# Side-chain chemistry at a nanobody interface with a sulfur carrier protein

A site made of strands, a helix and a glycine-ended tail poses a mixed chemical problem: a binder must cover nonpolar surface while compensating polar groups for the water they lose. The target here is the molybdopterin synthase sulfur carrier subunit from Alphaproteobacteria, and the binder is a nanobody with three binding loops, CDR1 to CDR3. All structures and binding outcomes are computed, not measured.

Target sequence: MKLVYFASVREAIGLSSEEFDVPQDACTVGDLVVRISARSEDHARALHDLPRLRFALDQNMATADTPLLGAQELAIFPPVTGG

Starting nanobody: QLQLQESGPGLVKPSETLSLTCTVSGGSVNDRYYENGWIRQPPGKGLEWIGHIYFYEFWDDNPSLENRVTISVDTSKNQFSLKLSSVTAADTAVYYCARIEFDVDSPDGNISDYRGQGTLVTVSS

Backbone model:
């Protein structure tokens, strides 16, 4: 799965995107983000406050509870002011 | 080659709304994953981040600007815009529009970073 990082998430991780092998036991966006956060200390700091993060799954807005269901791309955004 | 150009009034009265537009040329405002945003440099100070609008039209702004920031995209005009409400003399600065484009097909997570020439906005009676 391709991961895309926006704004302060990108700055903290040091990458705008990367490939990540989805664990078989990761069912939702939140499950996957917990596994991504374990990749490094930078990932952990960027992603630690899961409820404040925003997500898009295959370019559709998603929440931590959204099922992955074979999606090819997850975008992760920091807390947003508006939209 | 993609270029950014700021436009808008150079003078704004206190308590009014500062309104700027950034026109994107040599590319599409909505062509790639992006962060479109605004930064400013007050006289004699460093650069200050104002905010960004993302590919999905959400925006995030600098908390020190006390929720006075609105950023939007107009894909039909290939533009994005800043509104800063309730301005004071402290908002006098050179304002720059900026764009980050993501190369999501690159294994190295590369970006392209663009910035306009800047436009001075003075807040004065």

Numbering is sequential along each chain and follows no antibody scheme. Each step swaps residues in the best design so far and is compared with that design.

1. W59S replaces a CDR2 tryptophan that lies against target G82 and G83 and makes backbone hydrogen bonds with T81 and G82. Predicted binding is about on par with the best design so far, and the swap is not kept. Serine only grazes target R54, and binder F58 and D61 lose packing against the tail. A new salt bridge from binder D60 to R54 may compensate.

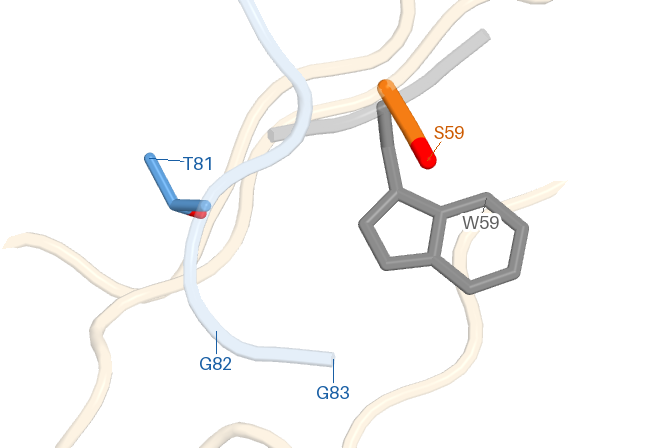
W59S beside target T81, G82 and G83, with the old side chain gray, the new one orange and target residues blue. These views use one predicted model apiece and draw its polar contacts as dashes; the text follows the consensus of the predictions, so the two can differ.

2. Y56G removes a CDR2 ring that rests on target M61. The variant is predicted to bind less strongly and is set aside. No reliable complex emerges, but glycine plausibly leaves a gap or makes the loop too flexible.

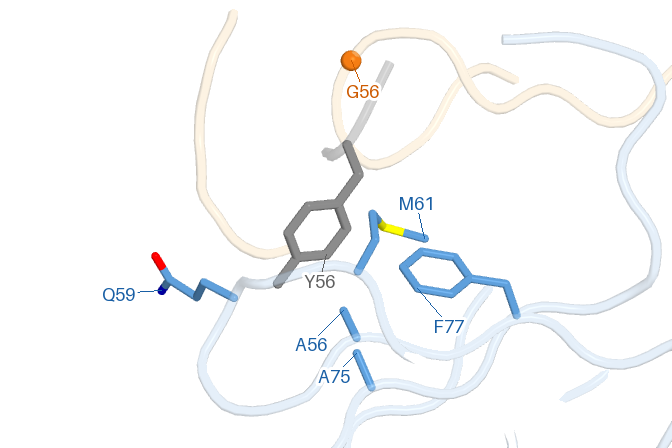
Y56G, overlaid on the earlier pose, with target A56, Q59, M61, A75 and F77.

3. W59N puts a small amide in place of the tryptophan running along target T81 to G83. The swap leaves a weaker predicted binder and is dropped. Its binding geometry is uncertain, and since serine is tolerated here, losing the ring is not a sufficient explanation. Asparagine may favor a backbone shape less suited to pairing with the tail.

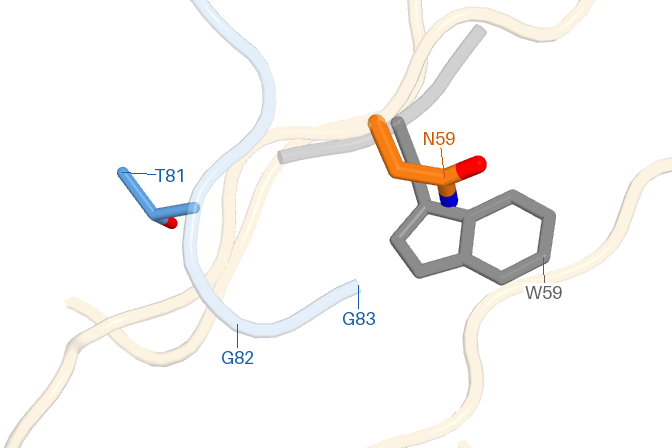
W59N beside target T81, G82 and G83.

4. E35W replaces a CDR1 glutamate that touches target F6 and A7, hydrogen-bonds to the A7 backbone and forms a salt bridge with R10. Computed binding is greatly weakened, so glutamate stays. The variant cannot be placed with confidence, probably because the bulky indole reproduces neither polar interaction of the carboxylate.

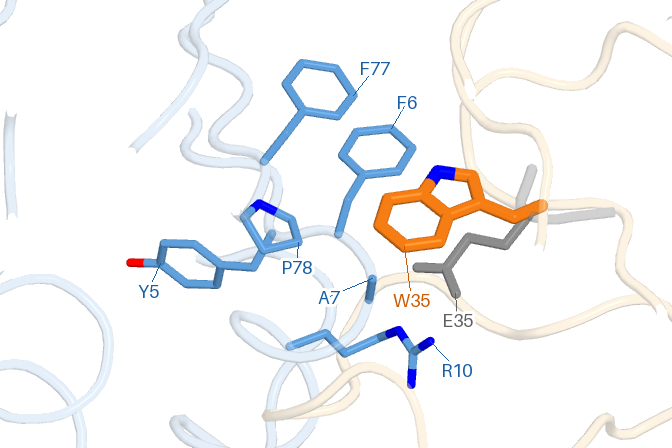
E35W, overlaid on the earlier pose, with target F6, A7, R10 and F77.

5. I111Q alters a CDR3 residue that only brushes target R10 and S16. Predicted affinity is essentially neither gained nor lost, and isoleucine is retained. Glutamine makes the same glancing contacts, while binder F55 picks up target A75. The position seems too peripheral for this change in polarity to matter.

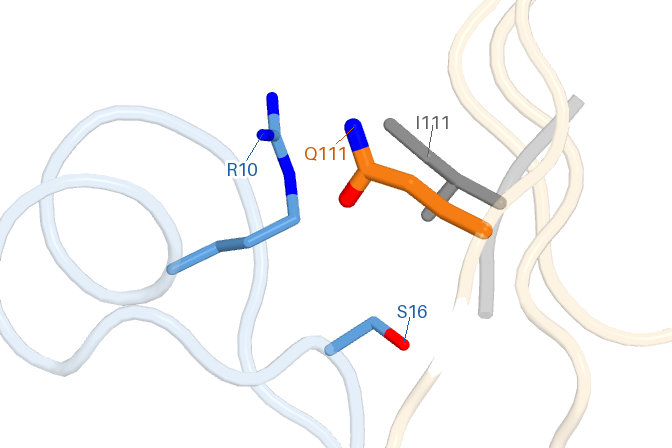
I111Q near target R10 and S16.

6. E35F puts a phenyl ring in place of the carboxylate that links target R10 and the A7 backbone. The modelled grip loosens sharply, and the swap is discarded. There is no dependable structure, but a ring smaller than tryptophan also fares badly, which points toward the lost charge and hydrogen bond.

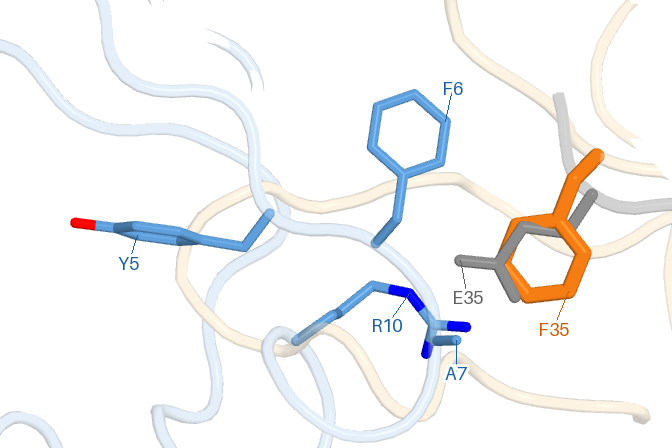
E35F, overlaid on the earlier pose, with target Y5, F6, A7 and R10.

7. Y33N and F102I come together. In CDR1, Y33 touches target V4 and hydrogen-bonds to E73; in CDR3, F102 covers target V4, F6, R10 and S16. Predicted binding is weaker than that of the best design so far, and neither swap is kept. The new contacts are uncertain. Reduced aromatic cover around V4 is a plausible cause, though the two effects cannot be separated.

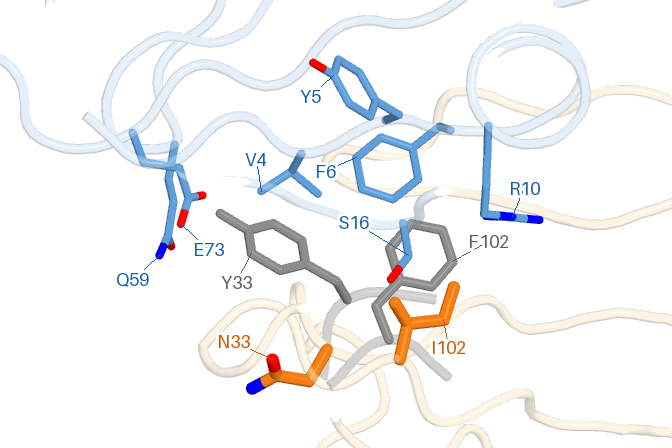
Y33N and F102I with target V4, F6, R10, S16 and E73.

8. F102R exchanges the ring over target V4, F6, R10 and S16 for a flexible, positively charged chain. The variant is expected to bind less strongly, so phenylalanine remains. No trustworthy pose is available, but arginine would likely cover the nonpolar patch poorly and repel R10.

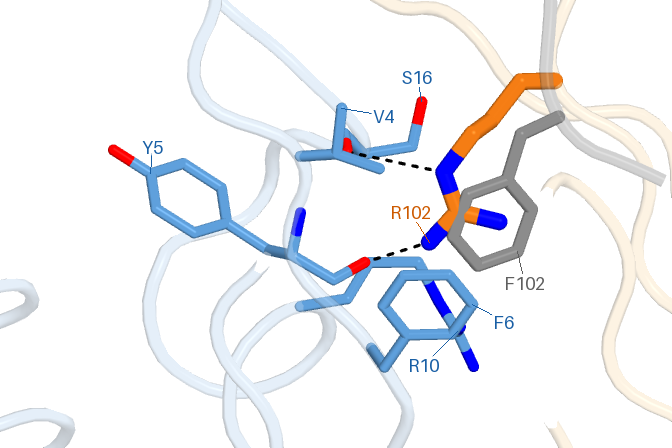
F102R with target V4, Y5, F6, R10 and S16.

9. Y56F and W59Y alter two CDR2 aromatics, the first resting on target M61 and the second along T81 to G83. The pair leaves a far weaker predicted binder and is not carried forward. Without a credible complex, contacts cannot explain the loss, and neither swap can be singled out. Changes that look conservative can still be costly together.

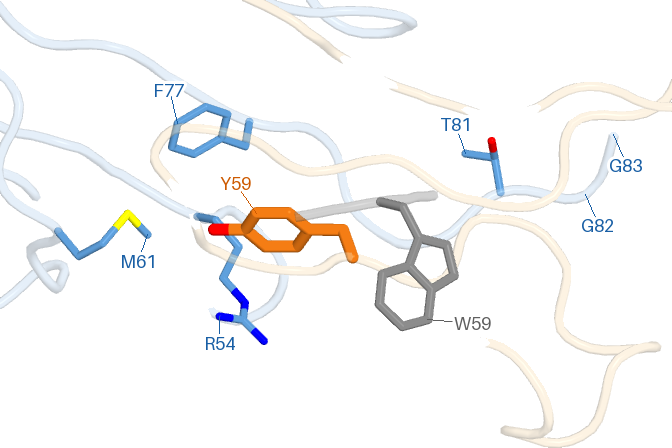
W59Y with target R54, M61, F77, T81, G82 and G83.

10. Y56L trades the ring on target M61 for a branched aliphatic side chain. Computed binding improves, and this becomes the best design so far. Leucine only skims target Q59 and M61, so added contact does not explain the gain. Taken with Y56G, the result suggests that a medium-sized side chain supports the loop and fits more easily than tyrosine.

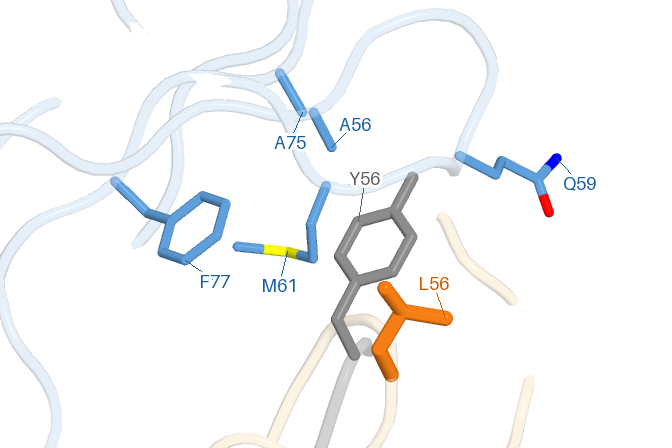
Y56L with target A56, Q59, M61, A75 and F77.

11. N110R changes a CDR3 asparagine joined to target S16 through a backbone hydrogen bond. Much predicted affinity is lost, and asparagine stays. The bound arrangement is unresolved; arginine may distort the loop or bring positive charge too near target R10.

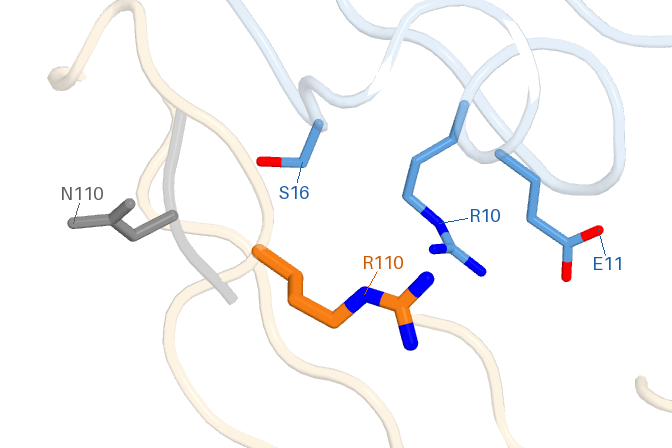
N110R, overlaid on the earlier pose, with target R10, E11 and S16.

12. R32I replaces a CDR1 arginine that leans on target Q59 and forms a salt bridge with E73. The modelled grip loosens, and the swap is dropped. Isoleucine still meets Q59 but cannot pair with E73, a likely source of the loss. Binder H52 and F102 also lose contact with target A7 and R10, respectively.

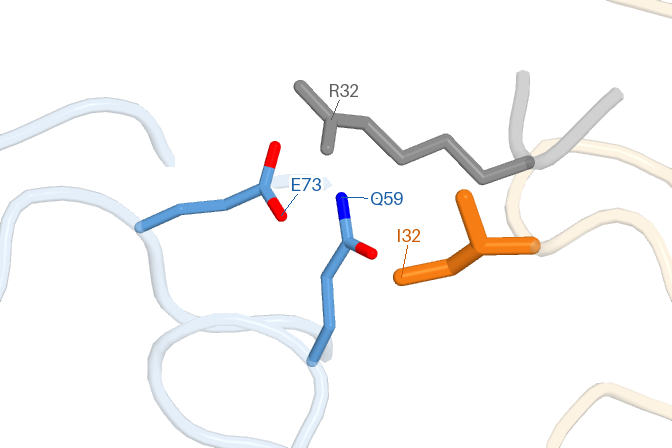
R32I beside target Q59 and E73.

13. E57G removes a CDR2 glutamate that scarcely reaches target G82 and G83. Predicted binding is stronger than that of the best design so far, and the swap joins Y56L. Glycine is just as marginal, so the contacts offer no explanation. It may ease a turn in the loop or remove repulsion from the target's terminal carboxylate.

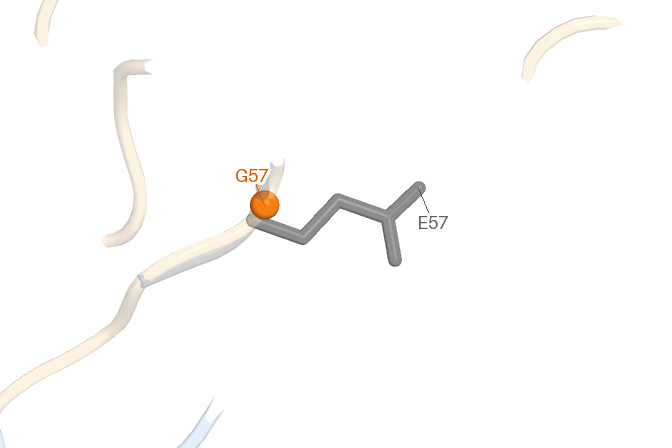
E57G, with no target residue close enough to be drawn.

14. Y54F and F55Y shift a hydroxyl between neighboring CDR2 rings. Binder Y54 sits against target F6, A7, F77 and V80, and binder F55 against target F6, A56, Q59, A75 and F77. The variant is predicted to bind more strongly, and both swaps are kept. F54 holds all its partners except A7, while Y55 keeps its packing and adds a hydrogen bond to target E73. Either that bond or a less polar ring at 54 could contribute.

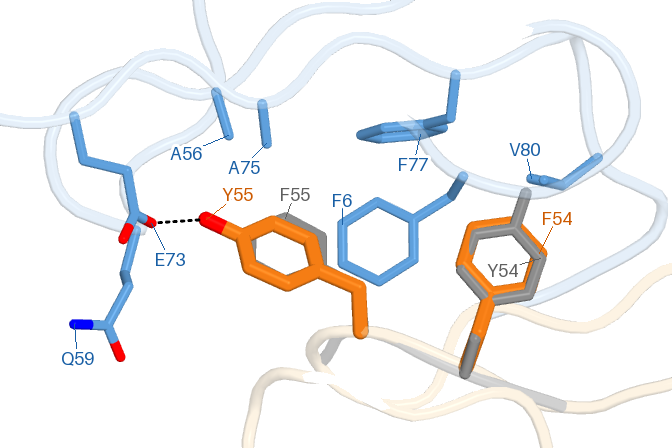
Y54F and F55Y with target F6, A56, Q59, E73, A75, F77 and V80.

15. Y34A shortens a CDR1 tyrosine that lightly touches target F6. The swap leaves a stronger predicted binder and is carried forward. Alanine also makes little contact, but binder E35 now packs against F6. Target E73 regains its salt bridge with binder R32, absent from the preceding model, and loses its hydrogen bond with Y55. Removing bulk may let the neighboring CDR1 residues settle more favorably.

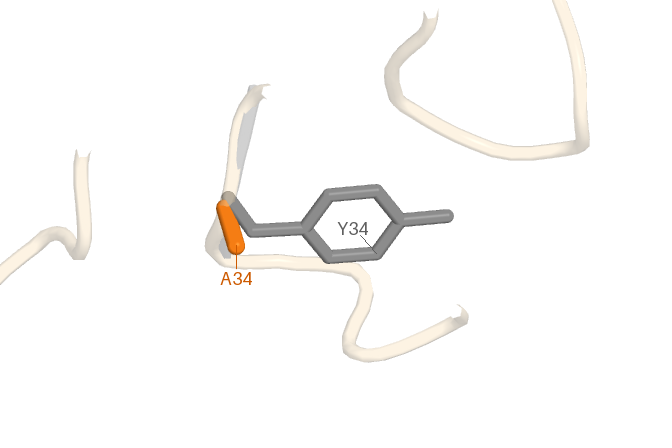
Y34A, with no target residue near enough to be shown.

16. E35I puts a branched hydrocarbon where glutamate touches target F6 and bonds with R10 and the A7 backbone. Computed binding is greatly weakened, and the swap is rejected. No reliable pose results. Isoleucine fares much as the larger rings do, so loss of the carboxylate is a likelier common cause than bulk alone.

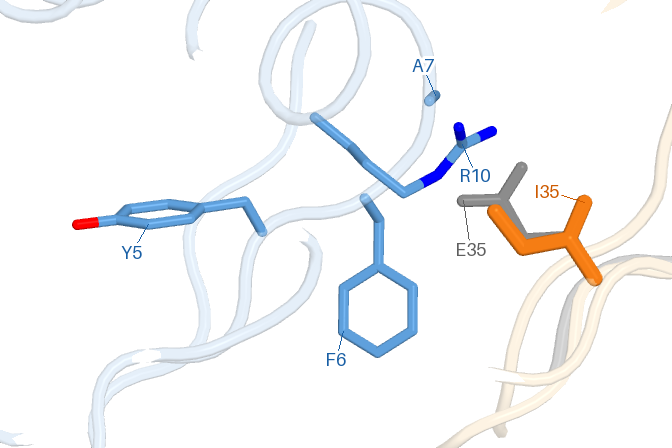
E35I, overlaid on the earlier pose, with target Y5, F6, A7 and R10.

17. F54Y restores the hydroxyl to a CDR2 ring that now contacts target F6, A7, F77 and V80. Little predicted affinity is gained or lost, so phenylalanine stays. Tyrosine gives up V80, while binder L56 gains contact with target Q59. This tolerance suggests that F55Y mattered more in step 14, although the surrounding design has since changed.

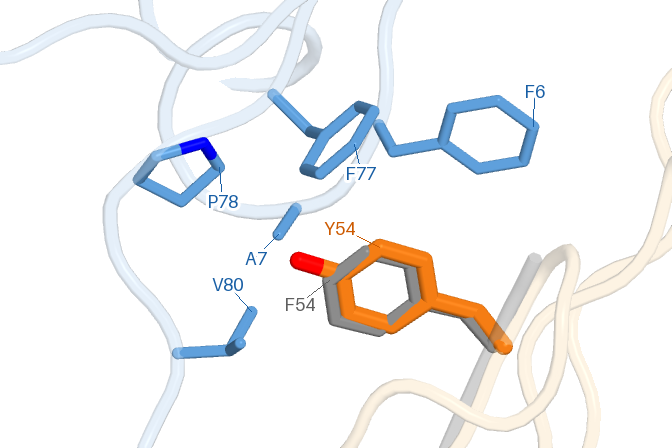
F54Y with target F6, A7, F77, P78 and V80.

The best design overall comes from step 15. It carries Y34A, Y54F, F55Y, Y56L and E57G, has a confidently modelled interface, and is predicted to bind far more strongly than the start.

Final nanobody: QLQLQESGPGLVKPSETLSLTCTVSGGSVNDRYAENGWIRQPPGKGLEWIGHIFYLGFWDDNPSLENRVTISVDTSKNQFSLKLSSVTAADTAVYYCARIEFDVDSPDGNISDYRGQGTLVTVSS

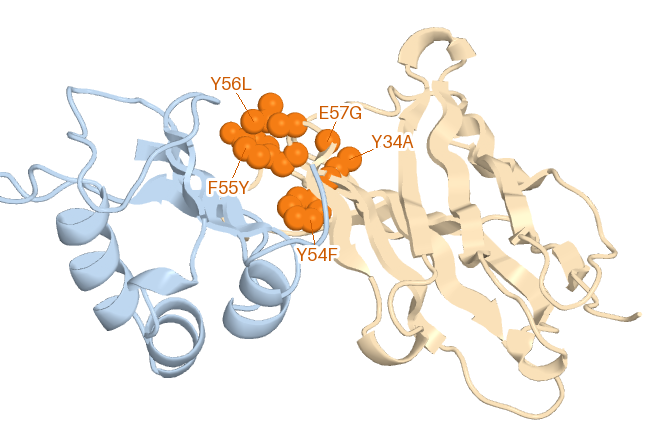
The final complex, with the target pale blue, the binder pale orange and side chains that differ from the start as orange spheres.

The predictions favor a binder that combines aromatic packing with well-placed charges. The clearest preference is for glutamate at binder position 35, facing target R10 and the A7 backbone, supported by arginine at 32 opposite target E73. Binder rings at 54, 55 and 102 surround target F6, with either phenylalanine or tyrosine serving at 54. Binder Y33 meets target V4 and E73, though it is never varied alone. Binder residues 58 to 61 hold the target's tail, partly through backbone hydrogen bonds, and binder G109 and N110 hold target S16.

At the margins, the predictions favor smaller binder residues: alanine at 34, leucine at 56 and glycine at 57. They disfavor hydrophobic replacements at 35, isoleucine at 32, arginine at 102 or 110, glycine at 56, asparagine at 59, and the combination of Y56F with W59Y.